Side-chain substitutions in a minibinder against a Thalassospira Hsp90 activator homologue

The starting design is a 72-residue helical minibinder, modelled with its first two helices lying against several loops and a short stretch of strand on the target. That target is the Activator of Hsp90 ATPase homologue 1/2-like C-terminal domain-containing protein from Thalassospira, possibly just one domain of it. All structures and effects here come from comparing computed predictions, not from measurement.

Target sequence: MSTKTFVALRVECDPETAFETFITDIDHWWKQGPRNRLIGIRPGIMQFAQKDGTYVIQEADKRRPDFVIEAGKVTRFEPGKRLTFDWRWPAATDDEPATIVDIRFAPAGDQTRITLEHLGLEKLSAAHPARNGLNDNRFKPMMTQYWQAHLVSLRNRIKTLHTQSGDAC

Starting design: SKDLQAIYYSLVRLGFSTPNKEYIEMIEEILDKSKNLREMLEGIQKLAEAVKDDPKFVKKVEEVVAEMKRRL

Co-folded model of the target and the binder:
């Protein structure tokens, strides 16, 4: 049962705004670079897009927009409360298992506590590209650091948007 | 098409498998310029020839060629 990655932090807005920012601003706050973006080696536009009655998380190639890598399919969409999606790496084959990312948004005074769990990492084979040769003792902390860095980036984006709105603090 | 998207994924995966910037640039040129599966195959075959003196990487390139042939 203790095989999941868990990250939590507070953001300086209400849960509905945090949820909306996560989705609509994803290209602004998702970290750049080959280890962070879905395409990795090329510039892209990251987005939630409607597909088959739900949302998918995808990145479109900026130089060849006819190419799109889908990394996740939303399985739970509860505005201001919870976002759950399957997560797959672009380098994985179709017969490799997806993992599950489960994100909760809870009020914490006038702020929001975001929690993120990443489930199923133990099910990835030793040869799975996401592991990059790492065993569980190293892979799971690496994924924790990955998600923590991304949630920190979201927090910074939210702070920037709050300041730009001119709200008196 | 589904086959073009699948080969795109394979080329992206190939780029993840090497730190060599020259190889990555060759892969990016294939992605930028190829209009169909035949042009992609031609580009990948040129890549295989260009990296023939790197046996670990050329083996990975030939795995992509095999994947393309299964889809053609």
């Amino acid at each position: 049962m203790s095989t999941k990655t868990f990250v939590a932090l507070r953001v300086e807005c209400d849960p509905e705004t945090a949820f909306e920012t996560f989705i609509t601003d994803i290209d602004h706050w998702w970290k750049q670079g080959p280890r962070n973006r879905l395409i990795g080696i090329r510039p892209g536009i990251m987005q939630f897009a409607q597909k088959d009655g739900t949302y998918v998380i995808q990145e479109a190639d900026k130089r060849r927009p006819d190419f799109v890598i889908e990394a996740g399919k939303v399985t739970r969409f509860e505005p201001g409360k919870r976002l759950t999606f399957d997560w797959r790496w672009p380098a994985a084959t179709d017969d490799e298992p997806a993992t599950i990312v489960d994100i909760r948004f809870a009020p914490a005074g006038d702020q929001t506590r975001i929690t993120l769990e990443h489930l199923g990492l133990e099910k990835l084979s030793a040869a799975h590209p996401a592991r990059n040769g790492l065993n569980d003792n190293r892979f799971k902390p690496m994924m924790t650091q990955y998600w923590q860095a991304h949630l920190v980036s979201l927090r910074n984006r939210i702070k920037t948007l709050h300041t730009q709105s001119g709200d008196a603090c | 098409s589904k086959d073009l998207q699948a080969i795109y994924y394979s080329l992206v995966r190939l780029g993840f498998s090497t730190p060599n910037k020259e190889y990555i640039e060759m892969i990016e040129e294939i992605l930028d310029k190829s209009k169909n599966l035949r042009e992609m195959l031609e580009g990948i075959q040129k890549l295989a020839e260009a990296v023939k003196d790197d046996p670990k990487f050329v083996k990975k390139v030939e795995e992509v060629v095999a994947e393309m042939k299964r889809r053609l």

On binder helix 1, L4, Q5, Y8, Y9 and V12 cover a hydrophobic patch formed by target I39, F67 and I69, while R13 reaches target A91 and F16 rests on target P34 and G40. On helix 2, E28, L31 and D32 face a basic cluster of target R42, R63 and R64. Binder S34 makes a backbone hydrogen bond to target R64, and binder M40 leans on target F67. Each variant is made from and compared with the reference, meaning the best design so far.

Y8H, on helix 1, is predicted to be deleterious. The tyrosine hydrogen bonds to target D61 and lies against target F67 and I69, whereas the histidine cannot be placed reliably. A shorter, more polar ring probably cannot serve both the acid and the hydrophobic patch.

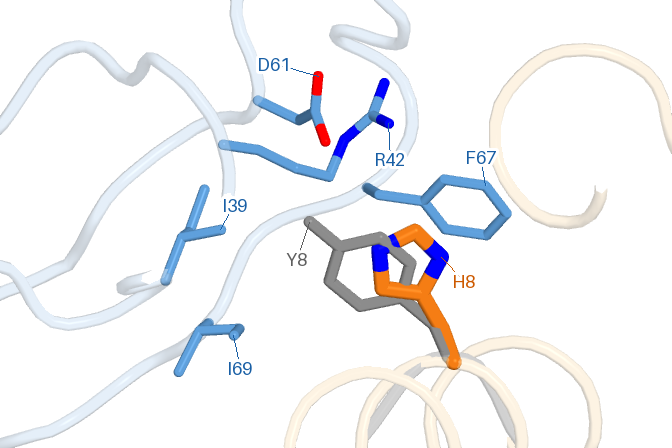
Y8H laid onto the reference pose, with the old side chain gray, the new one orange and target residues including D61, F67 and I69 blue. Throughout, dashed lines are the polar contacts of just the one model drawn; the text counts only contacts that most of the models share.

E28Y, on helix 2, is predicted to be neutral. It keeps the glutamate's contacts with target R42, adds packing against target I39 and I41, and hydrogen bonds to the I39 backbone. Small gains and a loss appear on helix 1 as well, but the broader contact brings no net advantage, and E28 stays.

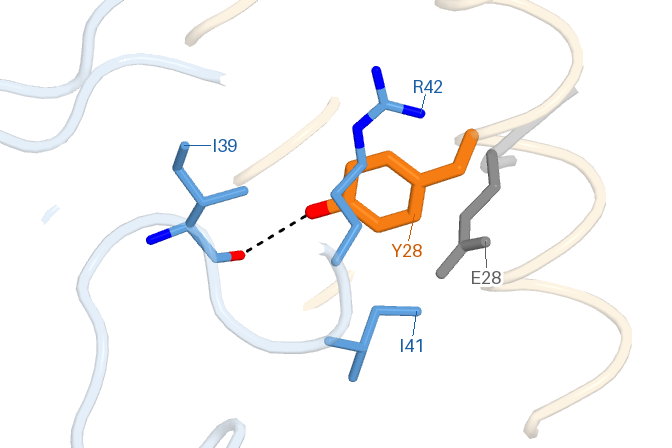
E28Y beside target I39, I41 and R42.

R13F, on helix 1, is expected to make no real difference. Phenylalanine gives up the hydrogen bond to the backbone of target A91, still rests on that residue and also reaches target P129. The new packing may offset the lost bond.

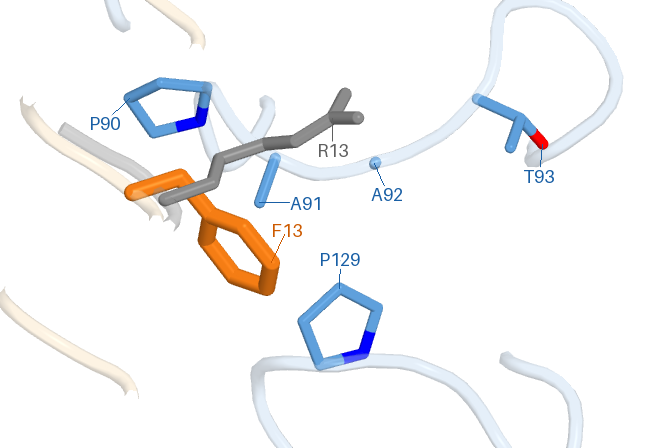
R13F with target P90 to T93 and P129.

R13Y also comes out neutral in the prediction. Tyrosine keeps only the packing against target A91, and binder F16 loses touch with target G40. The arginine's hydrogen bond seems to matter little in this reference, which remains the starting design.

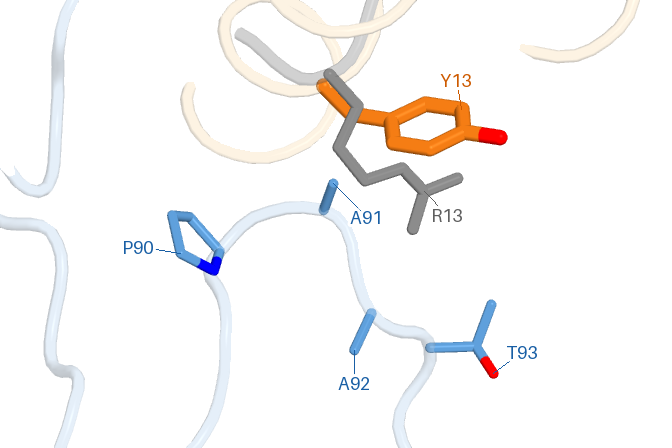
R13Y next to target P90, A91, A92 and T93.

Q5N, early in helix 1, is expected neither to help nor to hurt. Glutamine hydrogen bonds to the backbone of target D66 and lies on target F67, while the shorter asparagine only grazes D66 to V68. Those contacts look dispensable here, but the substitution is not kept.

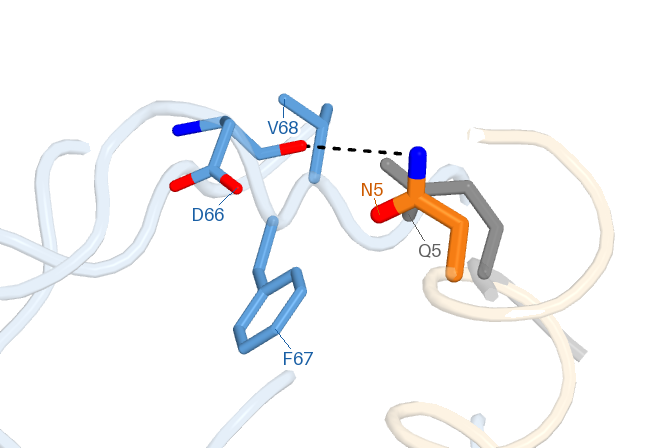
Q5N alongside target D66, F67 and V68.

L4M is predicted to be beneficial and becomes the reference. Both side chains sit on target F67, and the only new contact is nearby on helix 1, where Y8 settles against target D61. That contact also appeared in neutral variants, so it hardly explains the gain. Flexible methionine may simply fit the aromatic ring better.

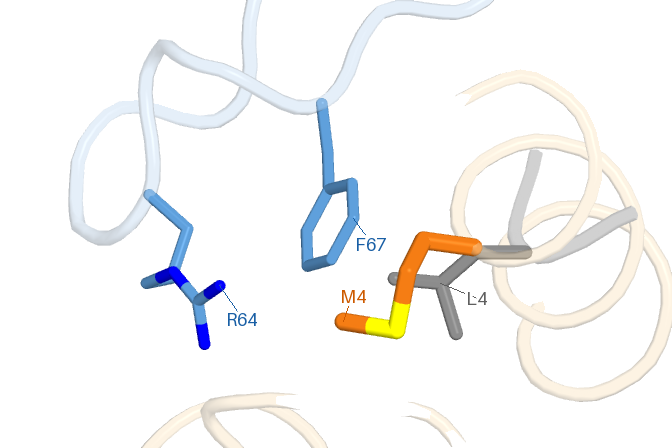
L4M with target R64 and F67.

L31I, on helix 2, is expected to help, and it is carried forward with M4. Isoleucine preserves the packing on target R42 and the backbone hydrogen bond to target R64, and now also presses against R64 and target F67. Moving the branch closer to the backbone plausibly fills the space between the basic cluster and the hydrophobic patch.

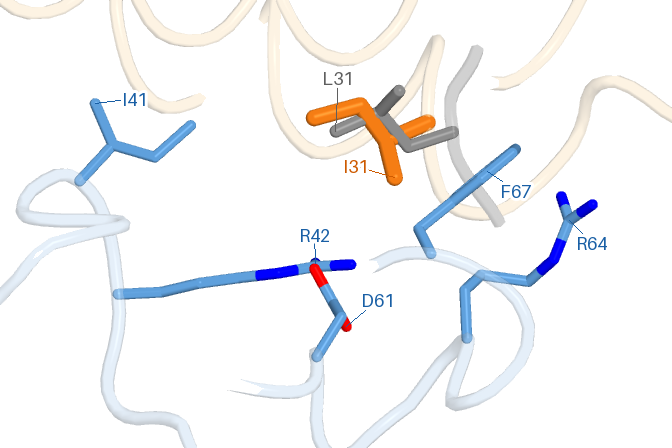
L31I among target I41, R42, D61, R64 and F67.

For E28H the predicted effect is neutral, so the reference stands. By now E28 forms a salt bridge with target R42. Histidine trades this for hydrogen bonds to R42 and the backbone of target I41, and packs against both, apparently an even exchange.

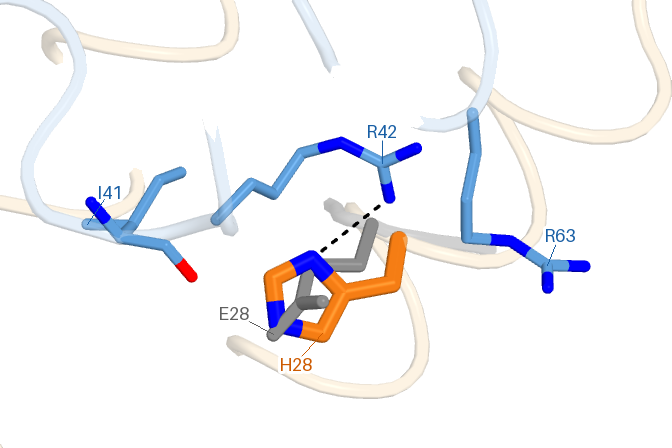
E28H near target I41, R42 and R63.

D32Y, on helix 2, is predicted to be strongly deleterious. Aspartate forms salt bridges with target R42 and R63, and the tyrosine finds no dependable position. The likely cost is the loss of a negative charge between the arginines, perhaps compounded by the bulk of the ring.

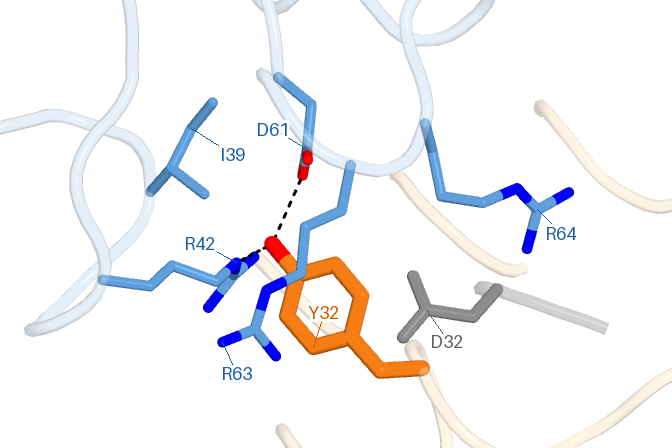
D32Y with target residues including R42, R63 and R64.

Y8K is expected to hurt badly. The tyrosine's contacts with target D61, F67 and I69 give way to a lysine whose placement is uncertain. Lysine could in principle pair with D61, but it has no flat ring to lay on the hydrophobic patch, which may be the greater need.

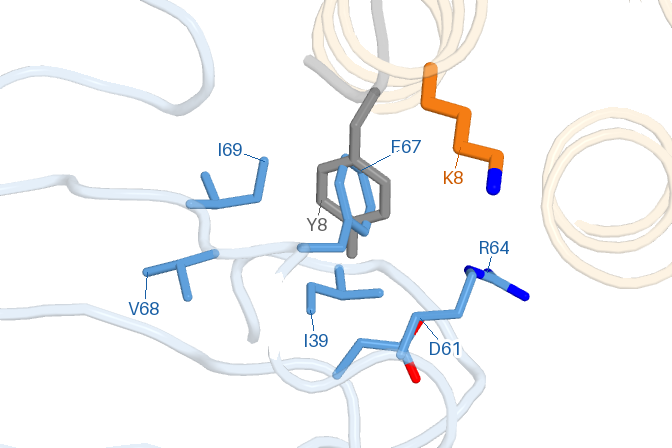
Y8K with target residues including D61, F67, V68 and I69.

E28L is predicted to be beneficial and joins M4 and I31 in the reference. Leucine drops the salt bridge to target R42 and packs against both I41 and R42 of the target. Across the interface, binder R13 gains hydrogen bonds to the backbone of target P90 and A92 and a salt bridge to target D94. Tyrosine and histidine also removed the charge and reached I41 without helping, so the gain may come from a better aliphatic fit or from the accompanying change at R13.

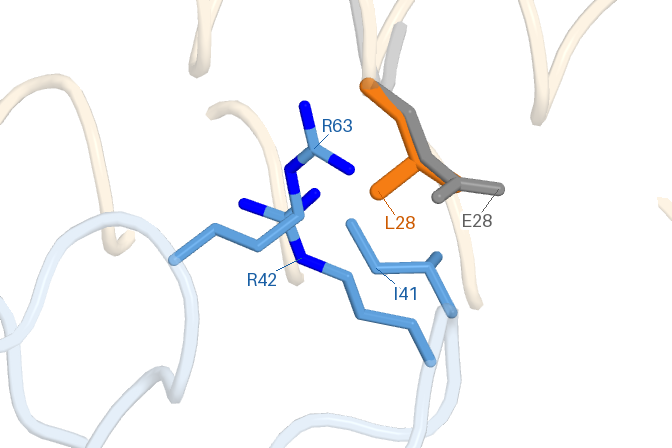
E28L beside target I41, R42 and R63.

M68A, on helix 4, is expected to be neutral and is not adopted. Neither side chain makes a lasting contact with the target. The salt bridge from binder R13 to target D94 disappears without evident cost, suggesting that it contributes little by itself.

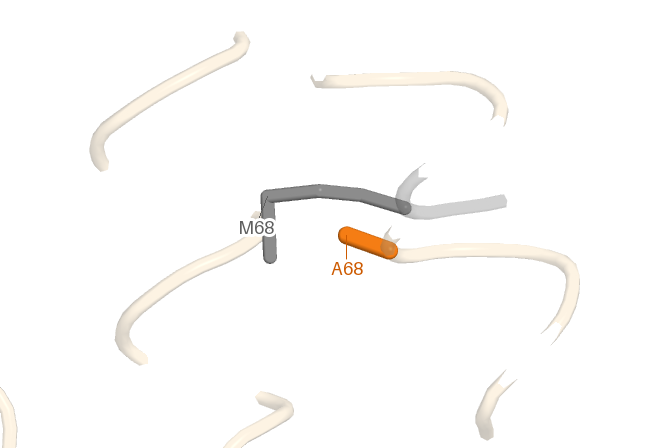
M68A, with no target residue close enough to be drawn.

With D32E, the prediction is a large deleterious effect. Glutamate still pairs with target R42 and R63 and even adds packing on R63. However, binder R13 loses its links to target A92 and D94, and binder F16 comes off target L38. The local contacts do not explain the drop, though one reading is that the extra methylene shifts how the whole binder sits. Charge alone appears insufficient here.

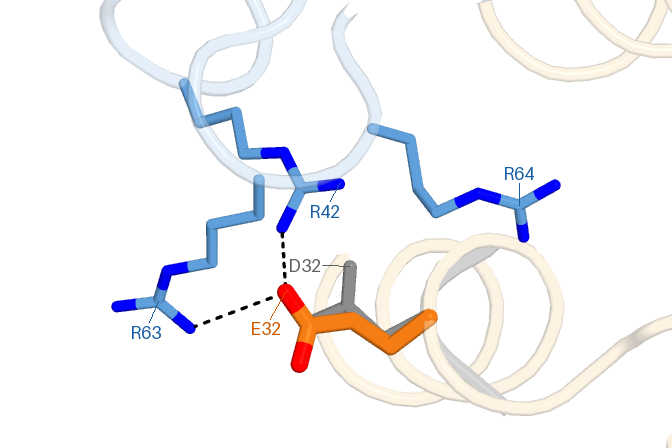
D32E facing target R42, R63 and R64.

Q5L is expected to hurt a great deal. In the current reference, glutamine rests on target V68 and hydrogen bonds to its backbone. Leucine packs against target F67 and V68 but cannot make that bond. Binder D32 also ends up near the like-charged target D61, and binder R13 loses its polar contacts with target P90, A92 and D94. Since asparagine was tolerated earlier with hardly any contact, the trouble may lie more in this wider rearrangement than in the missing bond.

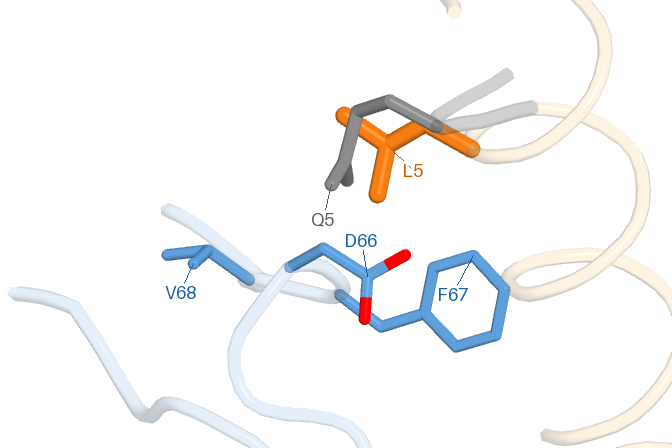
Q5L next to target D66, F67 and V68.

Y8N is predicted to be severely deleterious. The reference tyrosine hydrogen bonds to target D61 and spans target F67, V68 and I69, while no trustworthy arrangement emerges for asparagine. As with histidine and lysine, the ability to hydrogen bond seems a poor substitute for a large ring with a polar tip.

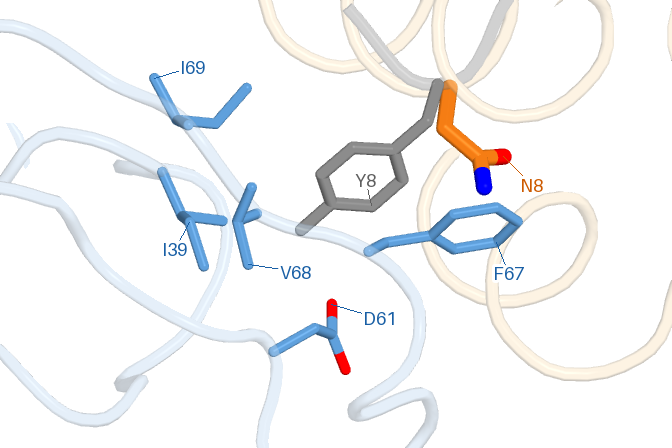
Y8N laid onto the reference pose, with target I39, D61, F67, V68 and I69.

I31E is expected to hurt substantially. Isoleucine lies against target R64 and F67, and the glutamate cannot be positioned with any certainty. Despite the arginines nearby, this site probably needs nonpolar packing, and a partly buried carboxylate would be costly to strip of water.

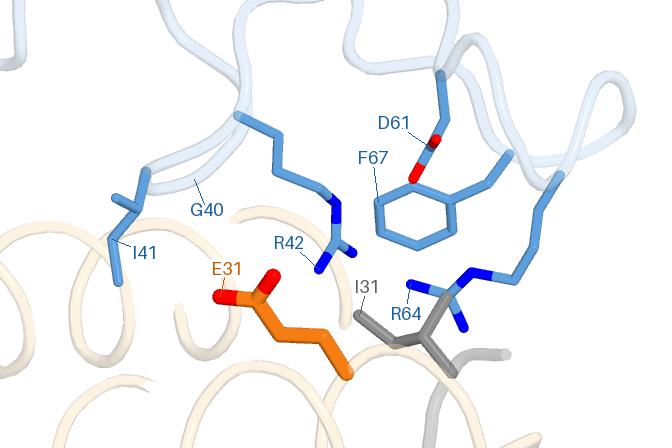
I31E among target residues including R42, D61, R64 and F67.

R13F, made this time on the current reference, is predicted to be deleterious. Phenylalanine retains the packing on target A91 but forfeits the hydrogen bonds to the P90 and A92 backbone and the salt bridge to D94. Binder F16 also leaves target P90. The same substitution was neutral in the starting design, presumably because the arginine had less to lose there.

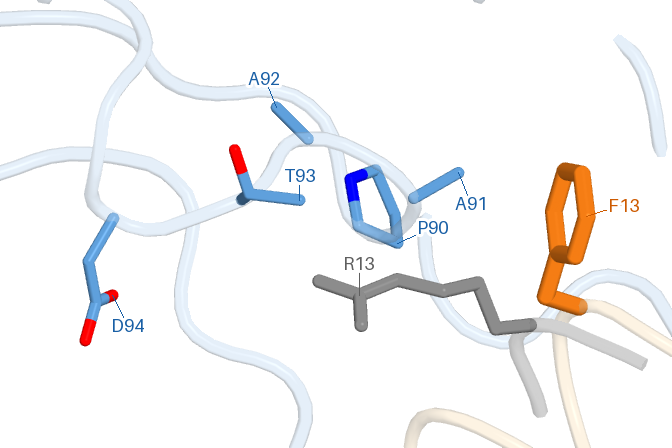
R13F beside the target loop from P90 to D94.

The best design of the series carries L4M, E28L and L31I. It is predicted to be far better than the start, and its interface is modelled with confidence.

Final design: SKDMQAIYYSLVRLGFSTPNKEYIEMILEIIDKSKNLREMLEGIQKLAEAVKDDPKFVKKVEEVVAEMKRRL

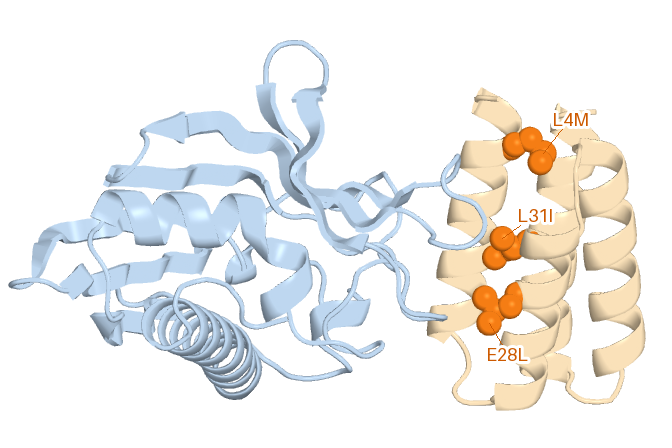
The final complex, with the target pale blue, the binder pale orange and the side chains from L4M, E28L and L31I as orange spheres.

Against this target, the predictions favor well-fitted nonpolar side chains around a few specific polar ones. Binder M4, I31 and M40 gather on target F67, binder Y9 and V12 cover target I69, and binder I24 and L28 meet target I41. Binder F16 spans the target loops around I39 and P90. Among these positions only 4, 28 and 31 were varied, and there the preference is for methionine, leucine and isoleucine respectively.

The predictions also favor tyrosine at binder position 8, linking target D61 to the hydrophobic patch, and aspartate at 32, between target R42 and R63. In the final setting, glutamine at 5 and arginine at 13 supply hydrogen bonds to the target backbone. The things to avoid are smaller polar or charged residues at 8, an acid at 31, a longer or bulkier side chain at 32 even with the same charge, and hydrophobic replacements at 5 or 13 once those residues are engaged as they are in the final design.